# Side-chain swaps in a minibinder for a nuclear transport factor 2 family protein

Target, a nuclear transport factor 2 family protein from Xanthomonadaceae, possibly a single domain: MRTALRSLAFAAALLAVPAAMAQTSDRDAVDRIMQTFLAAYPTADGAAVSQVFHKDGVMIGYSPARGSALLQRTGQELAEGFNGTPAANEDKRKRTYEIVDIAENLAAVRVNLDYPGWRGVDYIVLLKTDGQWQMISKTWTGVLTSNTP

Starting minibinder, 69 residues: MTKEEIAEKAARLYLKSAEEFKEFVYNTDVPDKVLELVKEIAKQEVPEIKFMLLDGVEYLRELIEEKKK

The two are predicted to dock like this:
Amino acid sequence: MRTALRSLAFAAALLAVPAAMAQTSDRDAVDRIMQTFLAAYPTADGAAVSQVFHKDGVMIGYSPARGSALLQRTGQELAEGFNGTPAANEDKRKRTYEIVDIAENLAAVRVNLDYPGWRGVDYIVLLKTDGQWQMISKTWTGVLTSNTP
Amino acid sequence: MTKEEIAEKAARLYLKSAEEFKEFVYNTDVPDKVLELVKEIAKQEVPEIKFMLLDGVEYLRELIEEKKK
Repeated sequence: MRTALRSLAFAAALLAVPAAMAQTSDRDAVDRIMQTFLAAYPTADGAAVSQVFHKDGVMIGYSPARGSALLQRTGQELAEGFNGTPAANEDKRKRTYEIVDIAENLAAVRVNLDYPGWRGVDYIVLLKTDGQWQMISKTWTGVLTSNTP
Repeated sequence: MTKEEIAEKAARLYLKSAEEFKEFVYNTDVPDKVLELVKEIAKQEVPEIKFMLLDGVEYLRELIEEKKK
């Protein structure tokens, strides 16, 4: 009787522990993905981007000079854009992020961009499928912030 | 303005305002070489800005063709 009750309570605790560890693991996984993605910028590391951004994902934003709303690229095209040549002033570019929410297998992240002459925001959506988190979308906006000479 | 200065201003205005970009292109003699120079500026950028500037090269080409009419 006692051995069976202890075994049942132990099994219940084990089930609770995996669920709690899965939630902590989800936040840690999203943090690692975001750190990997942002670390790709100093060397324009497309391979690192390919590890964390789904190749069929979407990067979508605006094209201001046409007055049109949308410019769209795939995750594969985004990764190819990291071509091994960082921006000339990369060492002065700042990027921070915050996890806005994690809801089941869906996560949202805001990235704040502070570059010389440019301020912007990315919103990134991540999805967990088959136990693995990946970036599936990236939408951005931004404005010129330097004096227009 | 030199061709390099035209390209840098075109790239900046493309990221700023459709109206200012069009006005600049229509009021400036923009040689075909400027298209290649803007592509070079784009190659130096992170993908978000790069893709906007590459789209800007296509639009610049279209506006130059429209000016010939």

The target's site combined nonpolar and aromatic side chains (Tyr41, Met59, Leu71, Leu78, Tyr115, Trp118, Trp140) with basic ones (Arg66, Arg73, Arg93, Lys138). The binder laid its fourth helix across this surface, while its first two helices reached the target's Ala65 and Leu144.

Every structure and outcome here was computed, and none was checked by experiment. Each trial made two swaps in the best binder so far, called the incumbent.

## Trial 1: Positions 45 and 51

Glutamate 45 went to leucine and phenylalanine 51 to tyrosine. By the model's reckoning, the variant was a far weaker binder than the incumbent. Glu45, in a loop, had formed a salt bridge with target Arg93, which leucine cannot do. Phe51, in helix 4, had rested against target Met59, Arg73 and Leu78, where a hydroxyl might be hard to bury. The variant could not be placed reliably, so its contacts were unknown.

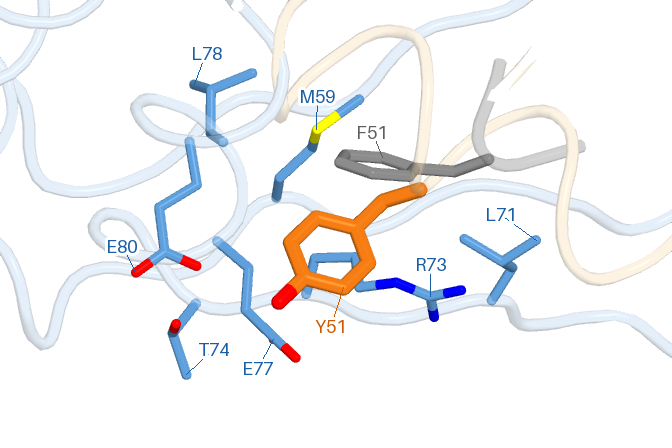
Phenylalanine 51 to tyrosine, overlaid on the earlier pose near target Met59, Arg73 and Leu78, with the old side chain gray, the new one orange and target residues blue. These views use one predicted model apiece and draw its polar contacts as dashes; the discussion ignores those that don't recur across predictions.

## Trial 2: Positions 52 and 62

With methionine 52 to isoleucine and glutamate 62 to tryptophan, predicted association was strongly disfavored relative to the incumbent. No dependable pose emerged. The flexible Met52 had fitted against target Leu71, Trp118 and Trp140, perhaps in a way branched isoleucine could not. Tryptophan also removed the charge that paired Glu62 with target Arg66.

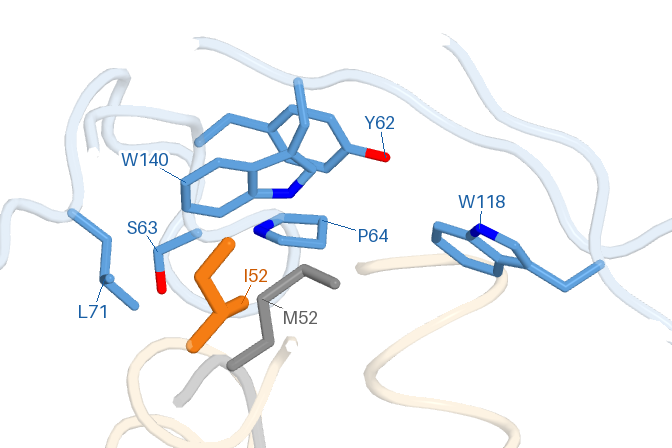
Methionine 52 to isoleucine, overlaid on the earlier pose near target Leu71, Trp118 and Trp140.

## Trial 3: Positions 50 and 55

Lysine 50 became arginine and aspartate 55 became asparagine. Next to the incumbent, this variant was predicted to bind worse. Both sites lay in helix 4, where Lys50 had hydrogen-bonded to the backbone of target Gly81, and Asp55 had engaged target Ser63, Arg66 and Leu71. Losing the salt bridge to Arg66 was a plausible cost, although the new pose was uncertain.

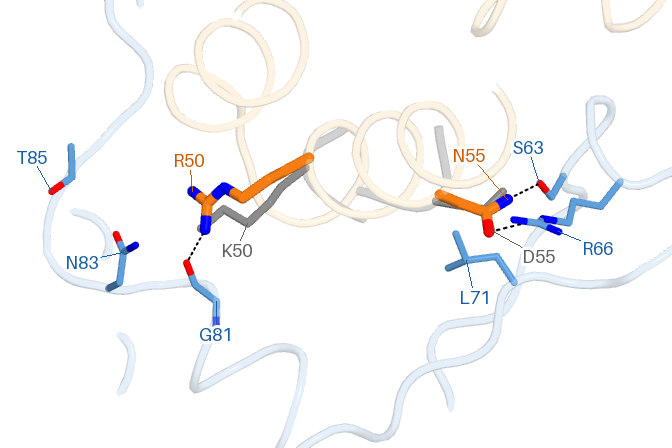
Aspartate 55 to asparagine and lysine 50 to arginine, with target Ser63, Arg66 and Gly81.

## Trial 4: Positions 15 and 45

The model judged leucine 15 to asparagine with glutamate 45 to glutamine a much weaker binder than the incumbent. It found no convincing placement. Asparagine offered less nonpolar surface for the helix 1 contact with target Leu144, and glutamine kept the shape of Glu45 without its charge toward target Arg93. Either could have mattered.

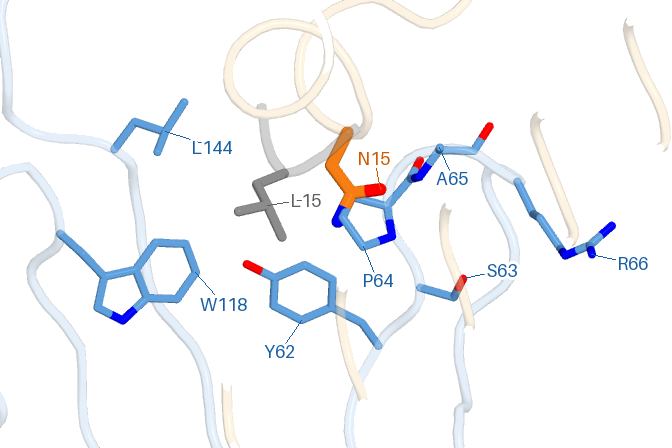
Leucine 15 to asparagine, overlaid on the earlier pose near target Trp118 and Leu144.

## Trial 5: Positions 14 and 48

For the binder carrying tyrosine 14 to methionine and glutamate 48 to lysine, computed association fell far below the incumbent's. Tyr14 had hydrogen-bonded to target Ser63. Glu48, in helix 4, had hydrogen-bonded to target Tyr41 and paired with target Lys138, despite the nearby acidic Asp122. Putting lysine beside Lys138 probably introduced repulsion, but the pose was too doubtful to show it.

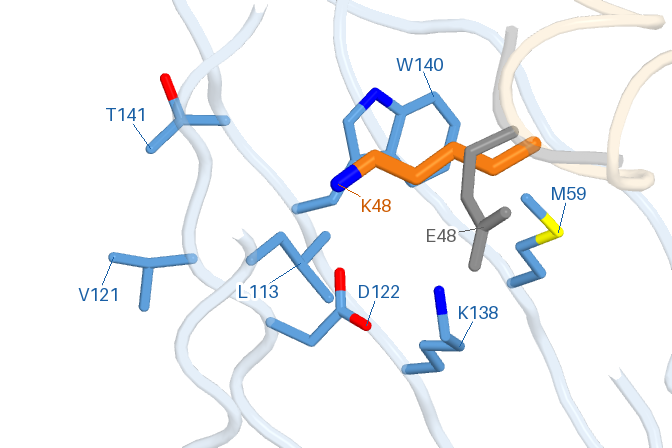
Glutamate 48 to lysine, overlaid on the earlier pose near target Asp122, Lys138 and Trp140.

## Trial 6: Positions 15 and 51

Swapping leucine 15 to proline and phenylalanine 51 to leucine gave much worse predicted binding than the incumbent's. The arrangement of the complex was unresolved. Proline may have distorted helix 1 where it met target Leu144, while leucine offered less surface than the ring of Phe51 to target Met59 and Leu78.

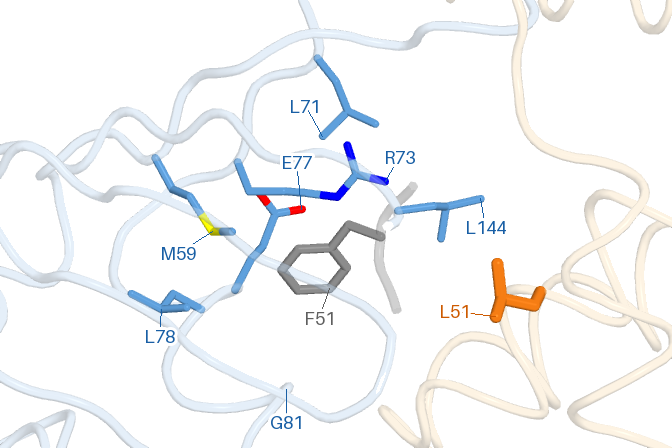
Phenylalanine 51 to leucine, overlaid on the earlier pose near target Met59, Arg73 and Leu78.

## Trial 7: Positions 18 and 50

Alanine 18 went to aspartate and lysine 50 to threonine. The model rated this a far weaker binder than the incumbent. Ala18, in helix 2, had sat against target Ala65, possibly too snugly for a carboxylate. Threonine was probably too short to reach target Gly81 as lysine had. No trustworthy pose was available to test either idea.

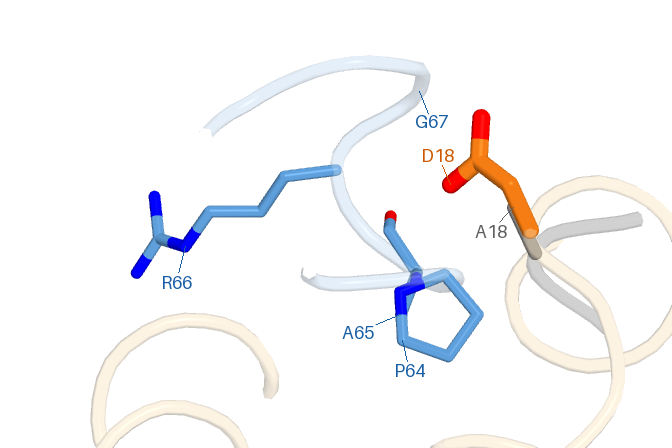
Alanine 18 to aspartate, beside target Pro64, Ala65 and Arg66.

## Trial 8: Positions 45 and 50

With glutamate 45 to isoleucine and lysine 50 to arginine, modelled association was heavily disfavored relative to the incumbent. The binder's position was again uncertain. Arginine could in principle still donate a hydrogen bond to target Gly81, so the lost pairing with target Arg93 seemed the likelier cost.

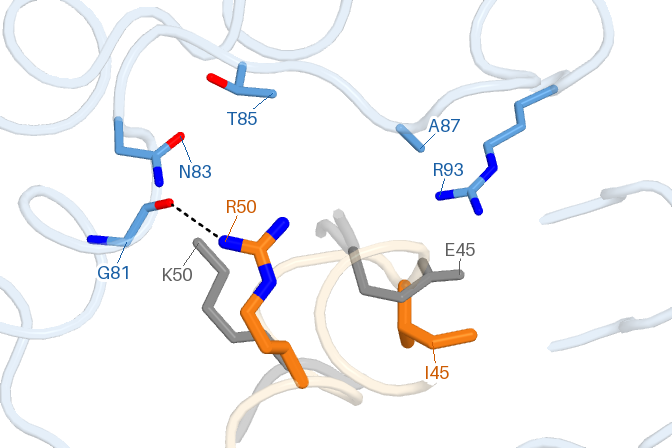
Lysine 50 to arginine and glutamate 45 to isoleucine, with target Gly81 and Arg93.

## Trial 9: Positions 18 and 62

Next to the incumbent, alanine 18 to leucine with glutamate 62 to valine was predicted to bind worse. Leucine may have crowded target Ala65, and valine could not keep the salt bridge to target Arg66. Both swaps faced the same target loop, but no reliable new contacts could be read.

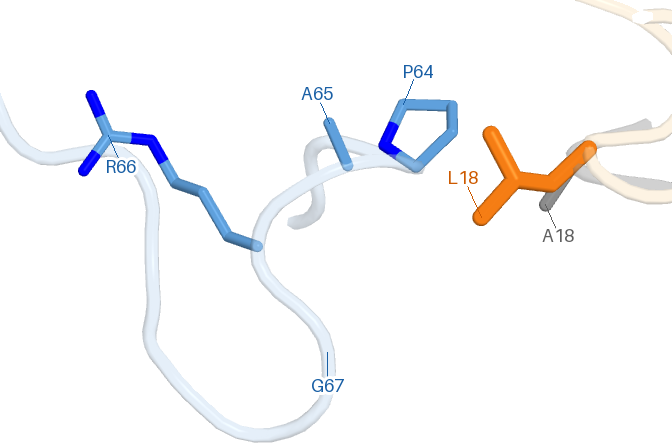
Alanine 18 to leucine, beside target Pro64, Ala65 and Arg66.

## Trial 10: Positions 47 and 48

Proline 47 became tyrosine and glutamate 48 became glutamine. By the model's reckoning, this was a weaker binder than the incumbent. Pro47, at the start of helix 4, had nestled against target Leu78, Gly81 and Phe82, where tyrosine might be too bulky. Glutamine gave up the charge facing target Lys138. The pose remained unsettled.

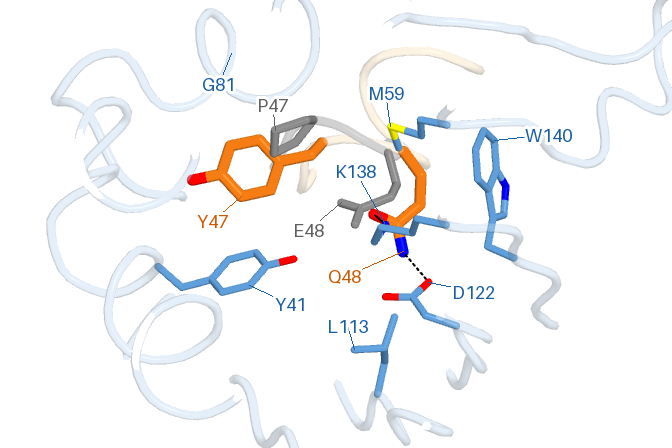
Glutamate 48 to glutamine and proline 47 to tyrosine, with target Tyr41, Gly81 and Lys138.

## Trial 11: Positions 15 and 47

For the binder carrying leucine 15 to methionine and proline 47 to asparagine, predicted association was favored over the incumbent. Met15 kept the contact with target Leu144 and also reached target Trp118, as suits a long, flexible nonpolar chain. Asn47 left target Leu78 and Gly81, stayed against Phe82, and hydrogen-bonded to Tyr41 and Lys138. Binder Lys50 lost its hydrogen bond to target Gly81. Either swap could have supplied the gain, and both were carried forward.

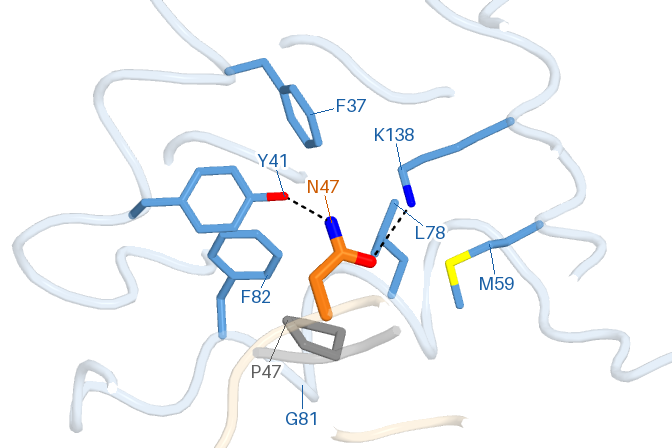
Proline 47 to asparagine, among target Tyr41, Phe82 and Lys138.

## Trial 12: Positions 14 and 45

Tyrosine 14 to phenylalanine with glutamate 45 to isoleucine bound far worse than the new incumbent in the prediction. It yielded no credible pose. Phenylalanine lacked the hydroxyl for bonding to target Ser63, and isoleucine lacked the charge for target Arg93. The latter loss echoed trials 1, 4 and 8.

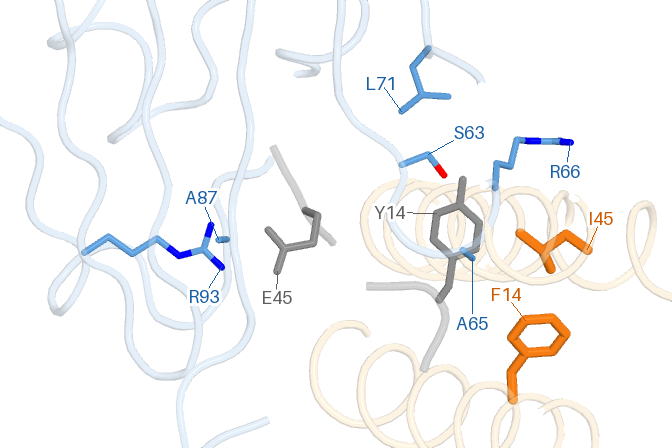
Tyrosine 14 to phenylalanine and glutamate 45 to isoleucine, overlaid on the earlier pose near target Ser63, Ala65 and Arg93.

## Trial 13: Positions 51 and 62

The model rated phenylalanine 51 to alanine with glutamate 62 to leucine a much weaker binder than the incumbent. Alanine presumably left a gap beside target Met59, Arg73 and Leu78, while leucine removed an acidic partner of target Arg66. The complex was too uncertain to confirm this.

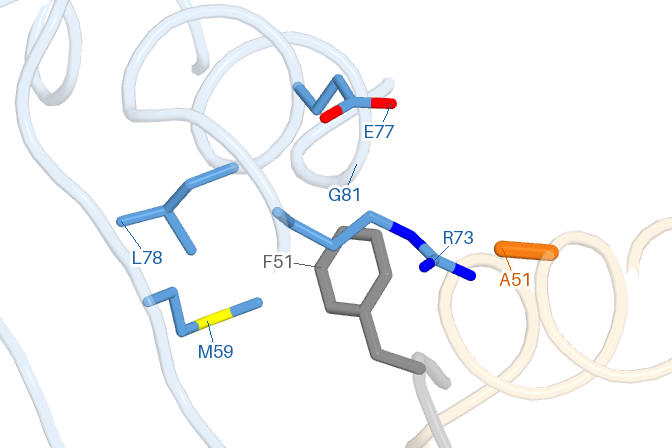
Phenylalanine 51 to alanine, overlaid on the earlier pose near target Met59, Arg73 and Leu78.

## Trial 14: Positions 14 and 47

With tyrosine 14 to leucine and asparagine 47 to proline, computed association was favored over the incumbent. Leu14 lost the hydrogen bond to target Ser63 but kept a backbone one with Ala65. The restored Pro47 traded asparagine's hydrogen bonds for its earlier fit against target Leu78, Gly81 and Phe82, and binder Val46 gained target Tyr115. The lost hydrogen bonds therefore appeared dispensable. Both swaps were kept, leaving Leu14 and Met15 as the only differences from the start.

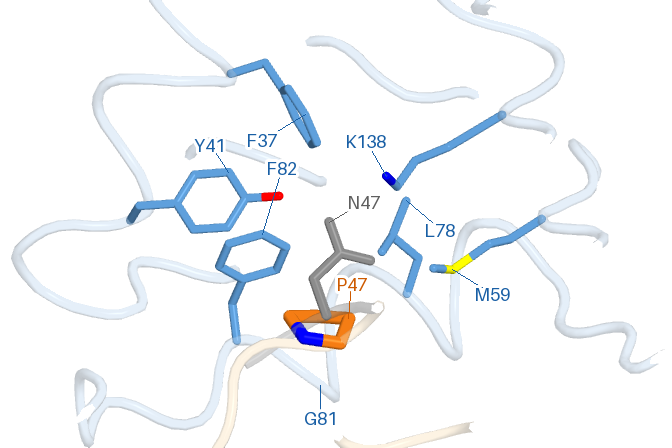
Asparagine 47 to proline, among target Leu78, Gly81 and Phe82.

## Trial 15: Positions 18 and 55

Alanine 18 went to serine and aspartate 55 to asparagine. Next to the incumbent, the variant was predicted to bind much worse. Ser18 shifted from target Arg66 to Ala65, hydrogen-bonding to its backbone. Asn55 retained target Ser63 and Leu71 but lost the salt bridge to Arg66. As in trial 3, the missing charge was a likely cause, though it was not isolated.

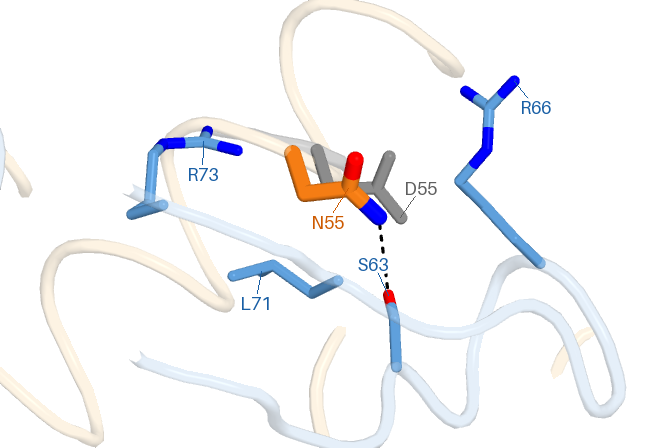
Aspartate 55 to asparagine, with target Ser63, Arg66, Leu71 and Arg73.

## Trial 16: Positions 26 and 46

By the model's reckoning, tyrosine 26 to leucine with valine 46 to threonine made a weaker binder than the incumbent. In the loop, Thr46 stayed against target Tyr41, lost Tyr115 and hydrogen-bonded to Arg93. Binder Leu14 lost its backbone bond to target Ala65. Position 26, in helix 2, had no lasting target contact either way, so any effect there was presumably indirect, perhaps through the binder's fold.

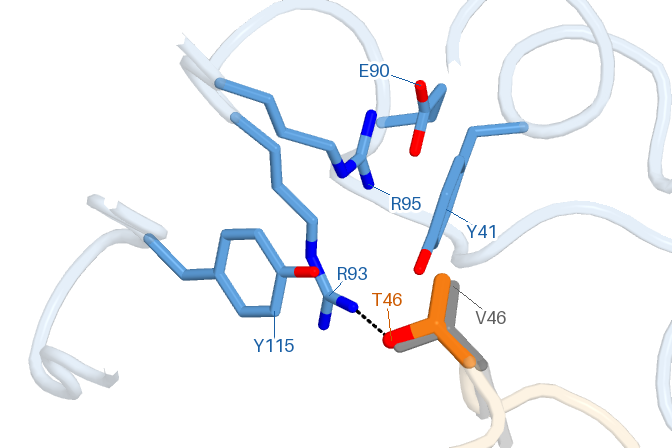
Valine 46 to threonine, with target Tyr41, Arg93 and Tyr115.

## Trial 17: Positions 50 and 58

For the binder carrying lysine 50 to arginine and glutamate 58 to methionine, predicted association was strongly disfavored relative to the incumbent. Arg50 hydrogen-bonded to the backbone of target Gly81, which lysine had merely touched. Position 58, in helix 4, only grazed target Arg66 before and after. Binder Val46 lost target Tyr115, but the contacts did not explain so large a drop.

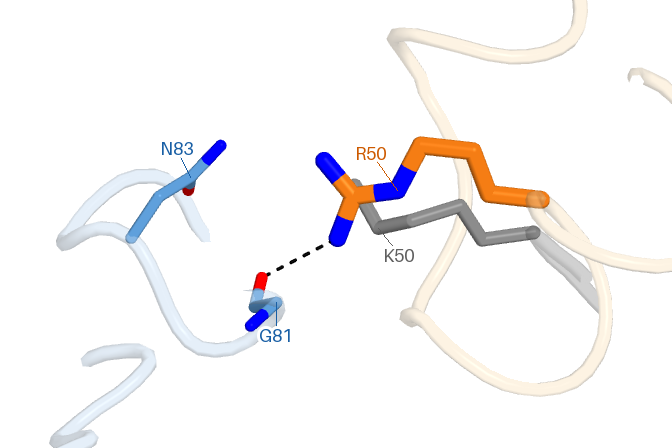
Lysine 50 to arginine, beside target Gly81 and Asn83.

## Trial 18: Positions 45 and 47

Glutamate 45 to proline with proline 47 to arginine was modelled as binding far worse than the incumbent. No reliable placement resulted. The salt bridge to target Arg93 was no longer possible, and a long cation replaced the compact ring beside target Leu78 and Phe82. Moving the proline may also have reshaped the approach to helix 4.

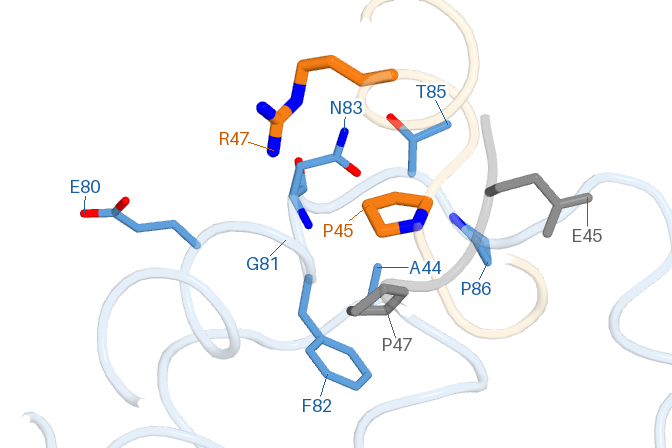
Proline 47 to arginine and glutamate 45 to proline, overlaid on the earlier pose near target Gly81, Phe82 and Asn83.

## Trial 19: Positions 46 and 50

Valine 46 went to threonine and lysine 50 to arginine. The model judged this a stronger binder than the incumbent, and both swaps were kept. Thr46, similar in shape to valine, retained target Tyr41 and Tyr115. Arg50 hydrogen-bonded to the backbone of target Gly81, and binder Gln44 gained a backbone bond with target Ala88. Each swap had lost in other pairings, suggesting that those partners had been costly or that these two worked together.

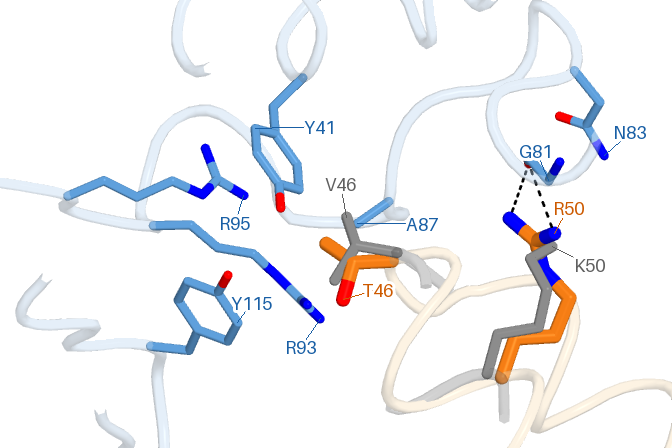
Valine 46 to threonine and lysine 50 to arginine, with target Tyr41, Gly81 and Tyr115.

## The final design

The best design came from trial 19: MTKEEIAEKAARLLMKSAEEFKEFVYNTDVPDKVLELVKEIAKQETPEIRFMLLDGVEYLRELIEEKKK

It carried tyrosine 14 to leucine, leucine 15 to methionine, valine 46 to threonine and lysine 50 to arginine. Its interface was modelled with confidence, and its predicted binding was far better than that of the start.

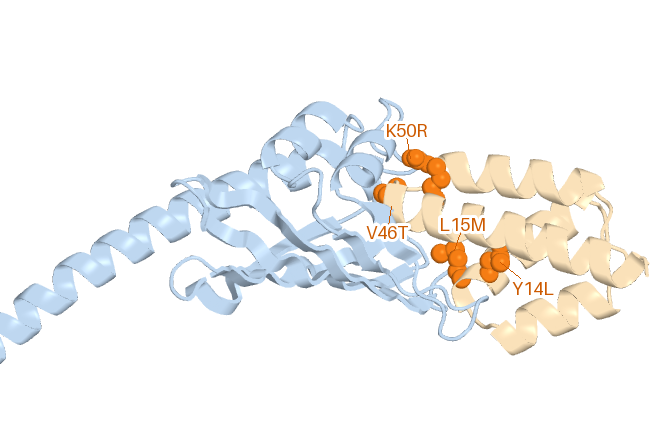
The whole final complex, with the target pale blue, the binder pale orange and the side chains that differ from the start as orange spheres.

## What the target wanted

Because swaps came in pairs, each preference was an inference. The predictions favored acidic binder residues facing the target's basic ones: Glu45 with Arg93, Glu48 with Lys138, and Asp55 with Arg66 or, in the final model, Arg73. Every variant that removed one of these charges fared worse, even with a matching amide. So did those replacing Glu62, although it was absent from the final interface.

They also favored a nonpolar face on helix 4, with Phe51 against target Met59 and Leu78, Met52 against target Trp140, and the untested Ile49 against target Tyr115. Around it, the best design used compact Thr46 and Pro47 near target Tyr41 and Phe82, Arg50 bonding to the target's Gly81 backbone, and flexible Met15 reaching target Trp118 and Leu144. Leu14 and the small Ala18 lay along the target's Pro64 and Ala65.

The predictions argued against neutralizing or reversing the interface acids, shrinking or hydroxylating Phe51, enlarging Ala18, and placing bulky side chains at binder position 47.